Biochemist: The target is a Pseudomonas NUDIX hydrolase: MKQRATIICERDGQILYVRKPKSKWALPGGKIEAGETPFQAAIRELCEETGLKNLELRYLAEYEKDRVTHYVFMTLVPDASEPSPQNEIAACKWLAPKNVTDLKTSTATRSIVKSFARKS

Our starting design is a 67-residue minibinder: DFLEIQDRFYDRVKDMLAKAKTPEAAKRVIDREVKAFIKENNFSKKEIKHLRLFGMYTLEQTIRRLQ

Computed backbone of the complex, before any changes:
């Protein structure tokens, strides 16, 4: 069973998506490494992928799909904190939760957003 | 609704956690208030499990803030 930390970043009713080159859009996140808690992995992955740091994370849920367990966290991103693609991320995009099906995403990503994102 | 339970619990503890100045004080708040919240409500086993996990990660975030 693979374990991943996954973060719903919210700003002004929108959610942040990231994309690697030639890949589907996803929520920021990644594999939980040996010796990390899911919380620690969420902090690390958010910074590595978007440069966002010094944000408080709030636990939402475990979500399991296709032998992957997602430890889902959320954070509110202040207007002054500008995410930018870092490392292997090619693009970042803000999109309202109701429009997630407009993106080329995995079923897990769509389900996580539908189930746990705060509606406004 | 698990998110509603989490919101209620967080609203219950946020001011107490803001006053906690050490990891040990924050842990005491979380441990005490999880037990009390469970006793005050008729939660299912799944809801109790989620609340305990929520408490654990909330404590982890609080300890990080103190550092």
């Amino acid at each position: 069973m693979k374990q991943r930390a996954t973060i719903i970043c919210e700003r002004d009713g929108q959610i942040l998506y990231v994309r690697k080159p030639k890949s589907k859009w996803a929520l920021p996140g990644g594999k939980i490494e040996a010796g990390e808690t899911p919380f620690q992995a969420a902090i690390r992955e958010l910074c590595e992928e978007t440069g966002l740091k010094n944000l408080e994370l709030r636990y939402l849920a475990e979500y399991e799909k296709d032998r992957v367990t997602h430890y889902v966290f959320m954070t509110l991103v202040p207007d002054a904190s500008e995410p930018s693609p870092q490392n292997e991320i090619a693009a970042c995009k803000w999109l309202a939760p109701k429009n997630v099906t407009d993106l080329k995403t995995s079923t897990a990503t769509r389900s996580i957003v539908k189930s746990f994102a705060r509606k406004s | 609704d698990f998110l509603e339970i989490q919101d209620r619990f967080y609203d219950r503890v946020k001011d107490m956690l803001a006053k906690a100045k050490t990891p040990e004080a924050a842990k005491r708040v979380i441990d005490r208030e999880v037990k009390a919240f469970i006793k005050e409500n008729n939660f299912s086993k799944k809801e109790i499990k989620h609340l305990r996990l929520f408490g654990m990660y909330t404590l982890e975030q609080t300890i990080r803030r103190l550092q």

How does it sit?

Structural biologist: All structures and binding effects here are computed, not measured. On binder helix 1, Leu3 rests against target Leu60 and Phe116, Gln6 hydrogen-bonds to a target strand, and Asp7 pairs with target Arg58 and Arg118. Helix 3 lays Tyr57, Glu60, Gln61 and Arg64 around target Phe39. Each candidate is compared with the best design so far, the reference.

Biochemist: Would binder Arg64 to Met be a step backward?

Structural biologist: No, the prediction is more like standing still, so the reference stays. Methionine loses the hydrogen bond to target Leu55's backbone but still covers Phe39 and Ile43, suggesting that nonpolar contact suffices here.

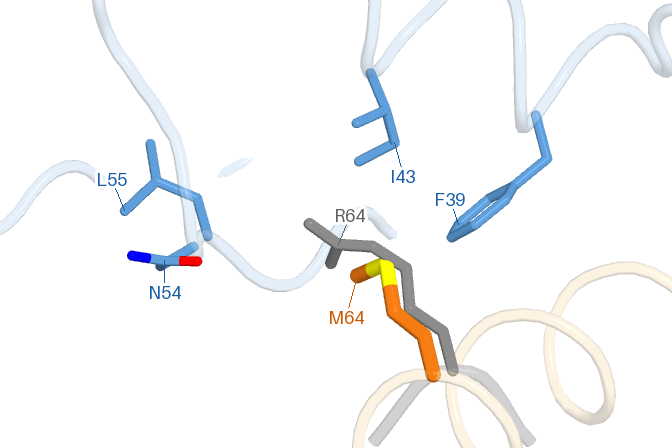
Arg64 to Met beside target Phe39, Ile43 and Leu55, with the old side chain gray, the new orange and target residues blue. Throughout, dashed lines are the polar contacts of just the one model drawn; the discussion ignores those that don't recur across predictions.

Biochemist: Are Tyr57 to Val and Arg64 to Gly tolerated together?

Structural biologist: No, predicted affinity falls sharply. Tyrosine touched target Pro38, Phe39, Tyr59 and Phe73, while arginine reached Phe39, Ile43 and Leu55. Both replacements offer less surface, but no reliable binding geometry emerges, and neither can be blamed alone.

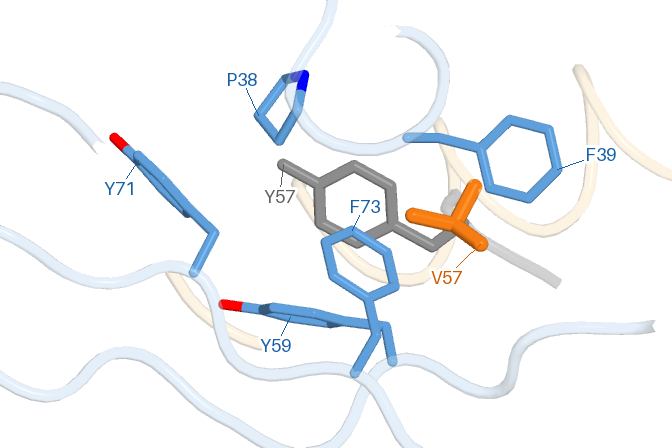
Tyr57 to Val near target Pro38, Phe39 and Tyr59.

Biochemist: Do Leu3 to Val and Tyr10 to Arg tighten or loosen the modelled complex?

Structural biologist: They loosen it. Leucine lay against target Leu60 and Phe116, and tyrosine grazed Arg58. This candidate's placement is uncertain, leaving the cause unresolved.

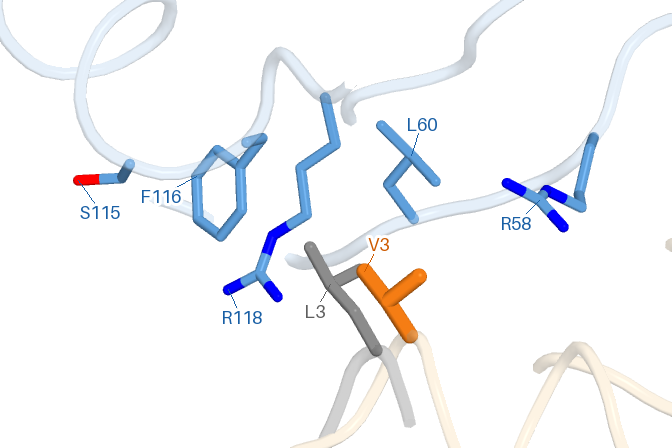
Leu3 to Val near target Leu60 and Phe116.

Biochemist: Would the Leu3 to Asp candidate bind less well than the reference?

Structural biologist: Yes, less well, by prediction. Aspartate gives up target Leu60 and Phe116 and only brushes Arg58. A charged group probably suits that greasy patch poorly.

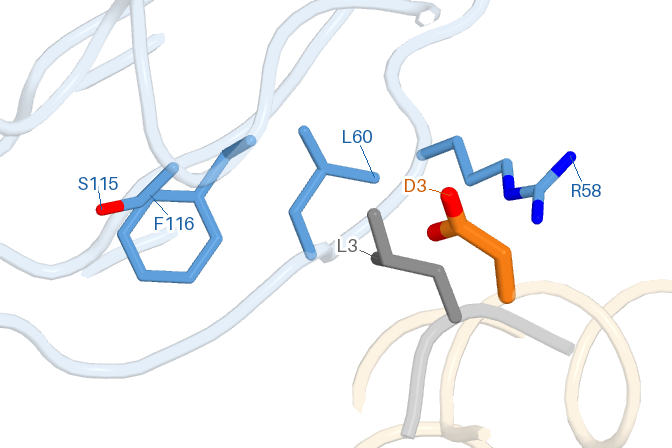
Leu3 to Asp near target Arg58, Leu60 and Phe116.

Biochemist: What does Tyr57 to Glu do to affinity?

Structural biologist: It greatly reduces predicted affinity. The binder cannot be placed reliably, but burying a carboxylate among tyrosine's former partners, target Pro38, Phe39, Tyr59 and Phe73, would presumably be costly.

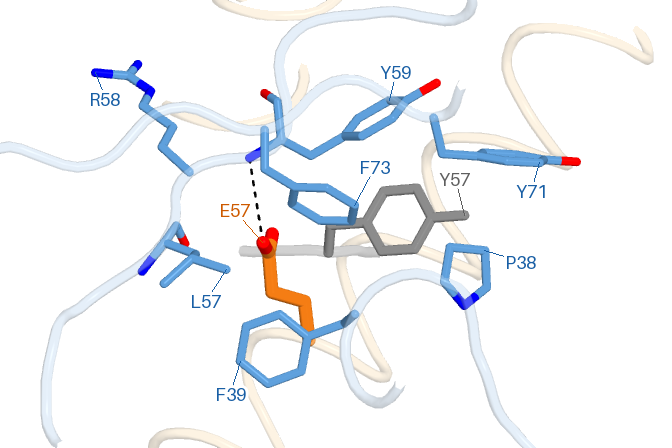
Tyr57 to Glu near target Phe39, Tyr59 and Phe73.

Biochemist: After Tyr57 to Phe, is binding more or less avid?

Structural biologist: More avid in the model, making this the reference. Phenylalanine keeps tyrosine's contacts and adds target Tyr71, perhaps settling differently without the hydroxyl. Binder Lys49 also gains a salt bridge to target Glu62.

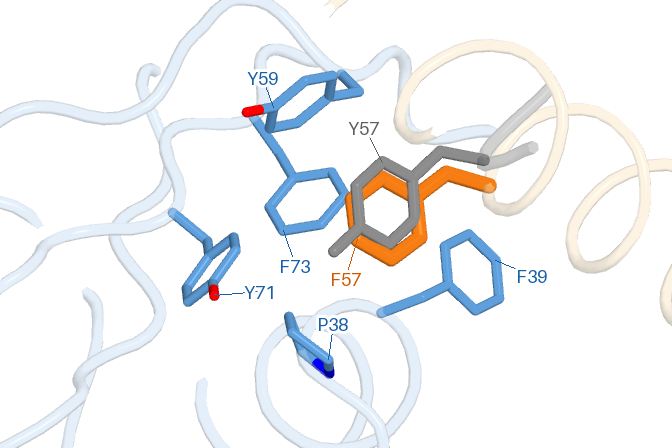
Tyr57 to Phe near target Tyr59, Tyr71 and Phe73.

Biochemist: Would Ile30 to Met with Leu53 to Thr be a step backward?

Structural biologist: No, a predicted step forward, and both are kept. Position 30, on helix 2, has no lasting target contact either way. Threonine retains target Tyr59 but drops Glu62, while binder Tyr10 settles against target Arg58. These contacts don't clearly explain the gain.

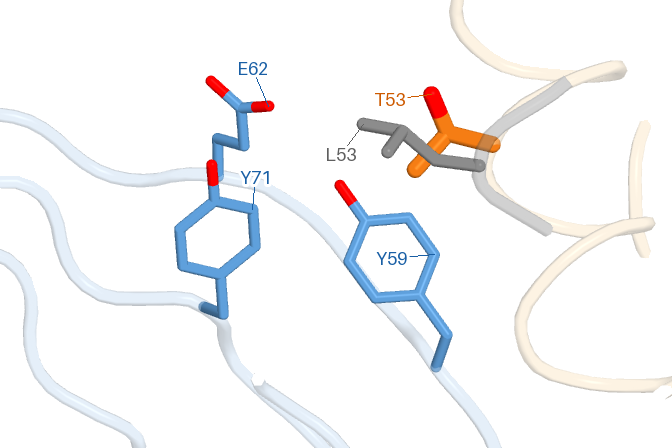
Leu53 to Thr near target Tyr59 and Glu62.

Biochemist: Is Gln61 to Asn tolerated without loss of affinity?

Structural biologist: No, the computed loss is large. Glutamine touched target Phe39 and Glu56 and hydrogen-bonded to the backbone of target Leu57. Asparagine keeps Phe39 but bonds to Glu56 instead, apparently a poor exchange.

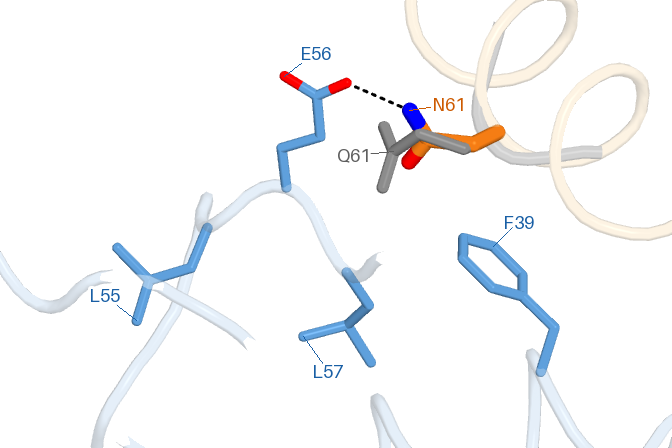
Gln61 to Asn near target Phe39, Glu56 and Leu57.

Biochemist: Does pairing Leu3 to Val with Gln61 to Asn tighten or loosen the modelled complex?

Structural biologist: It loosens it greatly. Contacts with target Leu60 and Leu57 give way to no dependable arrangement. Asn61 was very costly alone, so valine's share is unclear.

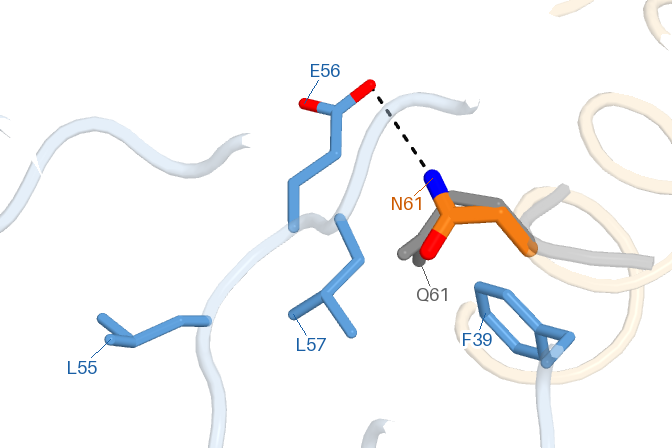
Gln61 to Asn beside target Phe39, Leu55, Glu56 and Leu57.

Biochemist: Would Asp7 to Tyr bind less well than the reference?

Structural biologist: Yes, weaker binding is expected. The salt bridge to target Arg58 becomes a glancing touch, and binder His50 leaves target Tyr59. Either loss, or the added bulk, could contribute.

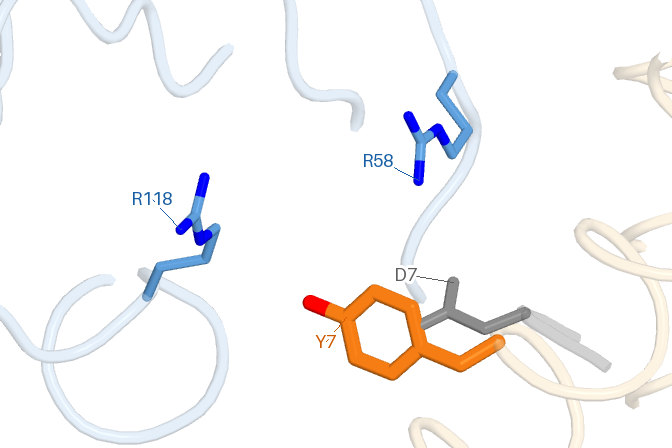
Asp7 to Tyr near target Arg58 and Arg118.

Biochemist: What does Gln6 to Asn do to affinity?

Structural biologist: It raises predicted affinity greatly, and becomes the reference. Glutamine was bonding to target Tyr59's backbone; asparagine engages the backbones of both Tyr59 and Leu60. The shorter amide seems to fit this strand better, even though binder Asp7 loses its bridge to target Arg58. Binder His50 also shifts from target Tyr59 to Ala61.

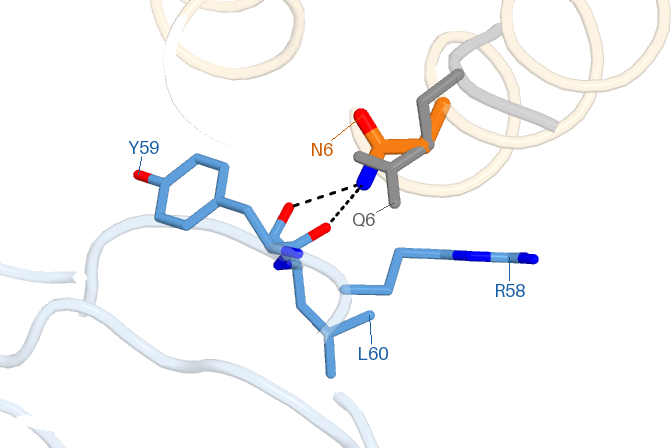
Gln6 to Asn near target Tyr59 and Leu60.

Biochemist: After Phe57 to Ala, is binding more or less avid?

Structural biologist: Apparently neither; predicted binding looks unchanged, and Phe57 stays. Alanine keeps target Tyr59 but loses Pro38, Tyr71 and Phe73. New contacts may compensate: binder Phe2, Thr53 and Arg65 reach target Ala61, Tyr71 and Glu56, respectively.

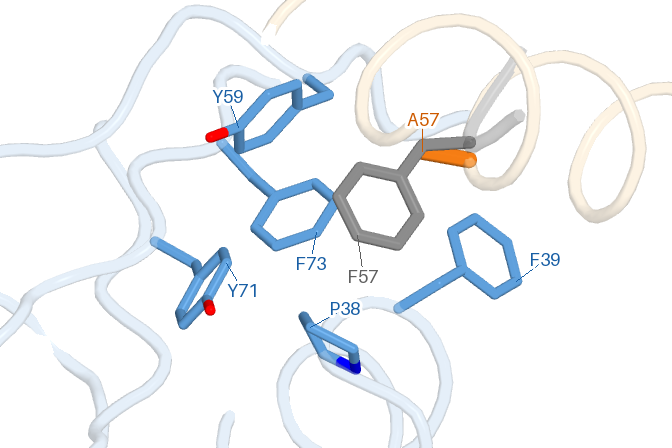
Phe57 to Ala near target Pro38, Tyr59 and Phe73.

Biochemist: Would Glu4 to Ala with Glu60 to Met set the binder back?

Structural biologist: No, it holds level in the model, and neither is kept. Position 4 has no persistent target contact before or after. Methionine loses the hydrogen bond to target Thr37 but still lies against Thr37 and Phe39, so that bond looks dispensable.

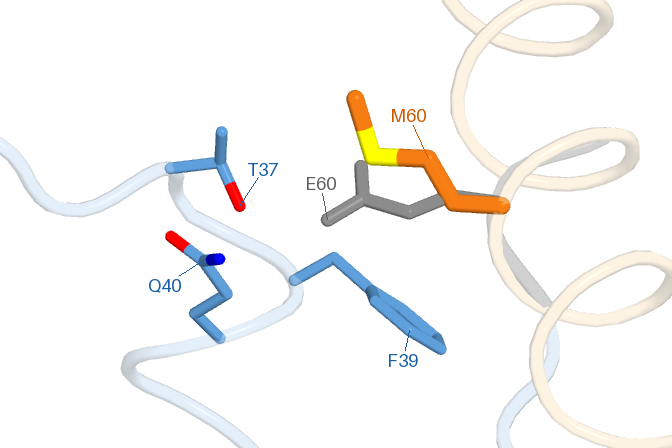
Glu60 to Met near target Thr37 and Phe39.

Biochemist: Are Asn6 to Lys and Gln61 to Lys tolerated together?

Structural biologist: No, predicted affinity drops steeply, with no trustworthy placement. The amides bonded to the target backbone at Leu57, Tyr59 and Leu60. Lysine is longer, charged and cannot accept hydrogen bonds, which may matter at either position.

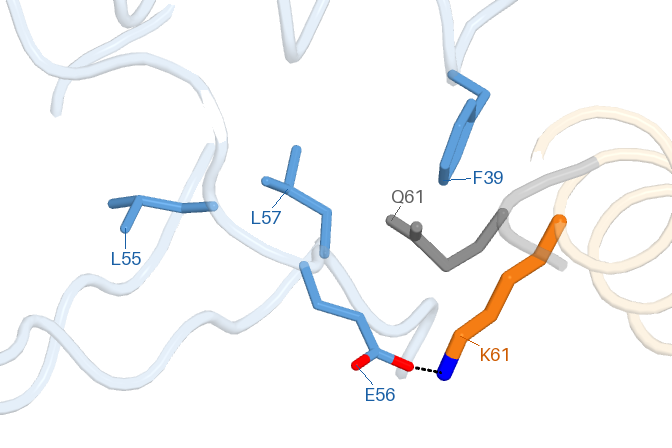
Gln61 to Lys near target Glu56 and Leu57.

Biochemist: Do Ser44 to Thr and Thr53 to Leu tighten or loosen the complex?

Structural biologist: Neither; modelled binding is similar, so the reference stands. Loop position 44 has no stable target contact either way. Leucine keeps target Tyr59 and regains Glu62, while binder Phe54 leaves target Arg58. Threonine therefore seems inessential at 53.

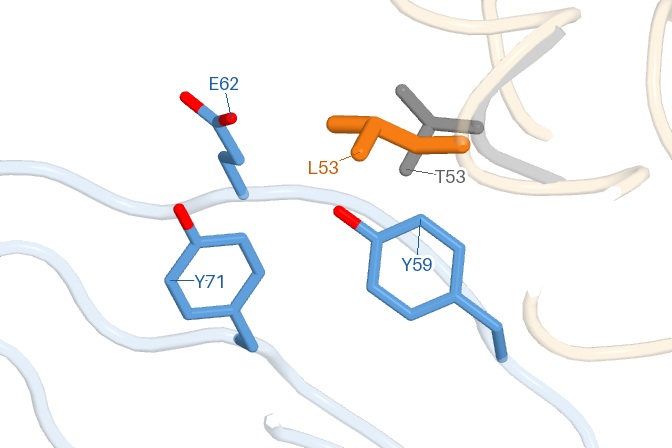
Thr53 to Leu near target Tyr59 and Glu62.

Biochemist: Would Phe57 to Tyr with Gln61 to Asp bind less well?

Structural biologist: Yes, by prediction. Tyrosine trades target Tyr71 for Phe39. Aspartate keeps the backbone bond to target Leu57 but brings negative charge beside target Glu56, so repulsion is a plausible cause.

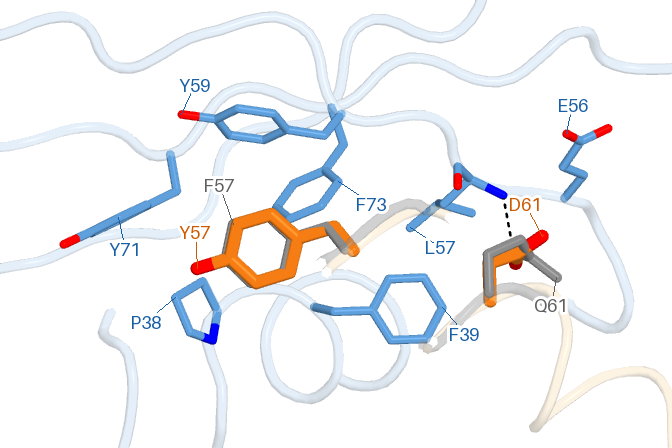
Phe57 to Tyr and Gln61 to Asp near target Phe39, Glu56 and Tyr59.

Biochemist: What does Phe57 to Met do to affinity?

Structural biologist: It reduces computed affinity. Methionine reaches the same target residues, but binder Phe54 leaves target Arg58, and binder Arg64 loses its bond to target Leu55. The cost may lie in how the whole helix sits.

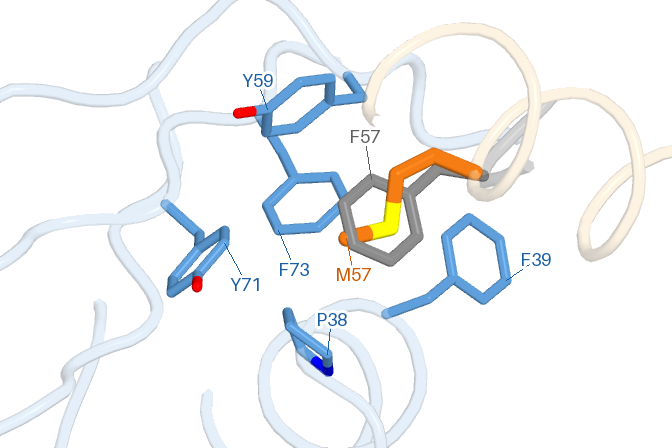
Phe57 to Met near target Tyr59, Tyr71 and Phe73.

Biochemist: After Phe57 to Leu, is binding more or less avid?

Structural biologist: Far less avid, the model suggests. Leucine shares methionine's losses and also misses target Tyr71. Since alanine was tolerated, awkward shape seems a likelier cause than lost surface.

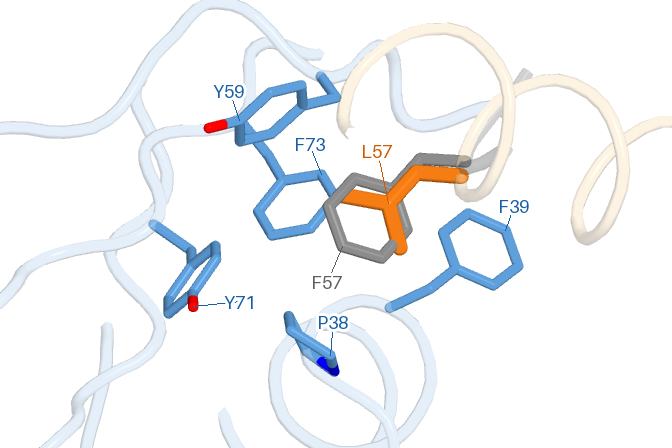
Phe57 to Leu near target Tyr59, Tyr71 and Phe73.

Biochemist: Would Phe57 to Tyr alone be a step backward?

Structural biologist: No, predicted binding is about the same, and the reference stays. Tyrosine again swaps target Tyr71 for Phe39, while binder Tyr10 bonds to target Glu56. Phenylalanine's earlier advantage apparently depends on context, and Asp61 probably caused the paired candidate's loss.

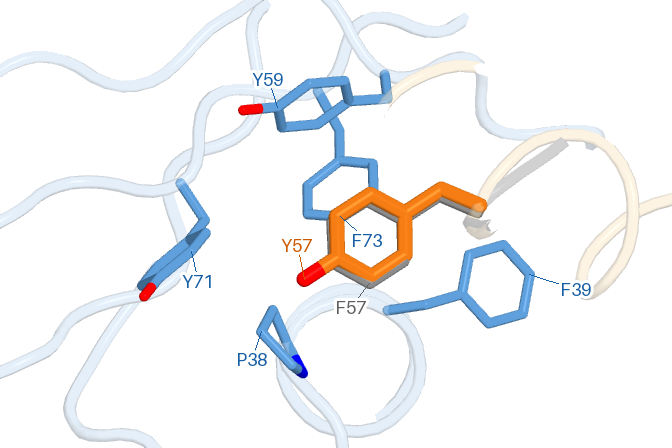
Phe57 to Tyr near target Phe39, Tyr59 and Tyr71.

Biochemist: Which design comes out best?

Structural biologist: The one carrying Gln6 to Asn, Ile30 to Met, Leu53 to Thr and Tyr57 to Phe: DFLEINDRFYDRVKDMLAKAKTPEAAKRVMDREVKAFIKENNFSKKEIKHLRTFGMFTLEQTIRRLQ

It is predicted to bind far better than the start, with a confidently modelled interface.

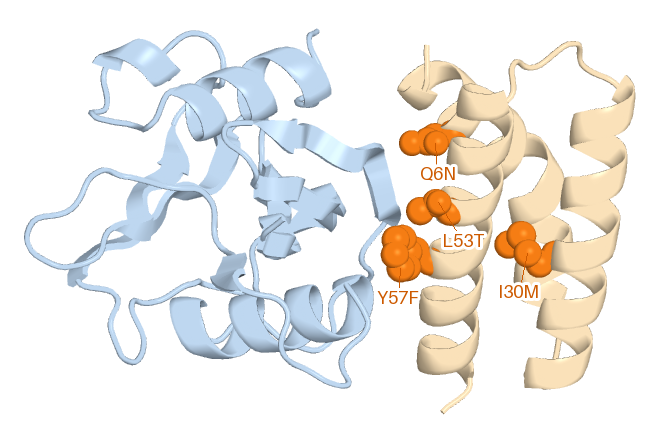
The final complex, with the target pale blue, the binder pale orange and changed side chains as orange spheres.

Biochemist: So what does this target want from a binder?

Structural biologist: The predictions favor two neutral amides matched to the target backbone: Asn6 for target Tyr59 and Leu60, and Gln61 for target Leu57. They also favor hydrophobic Leu3 against target Leu60 and Phe116, and Phe or Tyr at binder position 57 in the target's aromatic patch, although alanine passes there with rearranged contacts. Binder positions 53, 60 and 64 look more permissive, provided their packing survives.

They disfavor acidic side chains at binder positions 3, 57 and probably 61, along with Asn at 61, Leu or Met at 57, Tyr at 7, and lysines replacing both amides.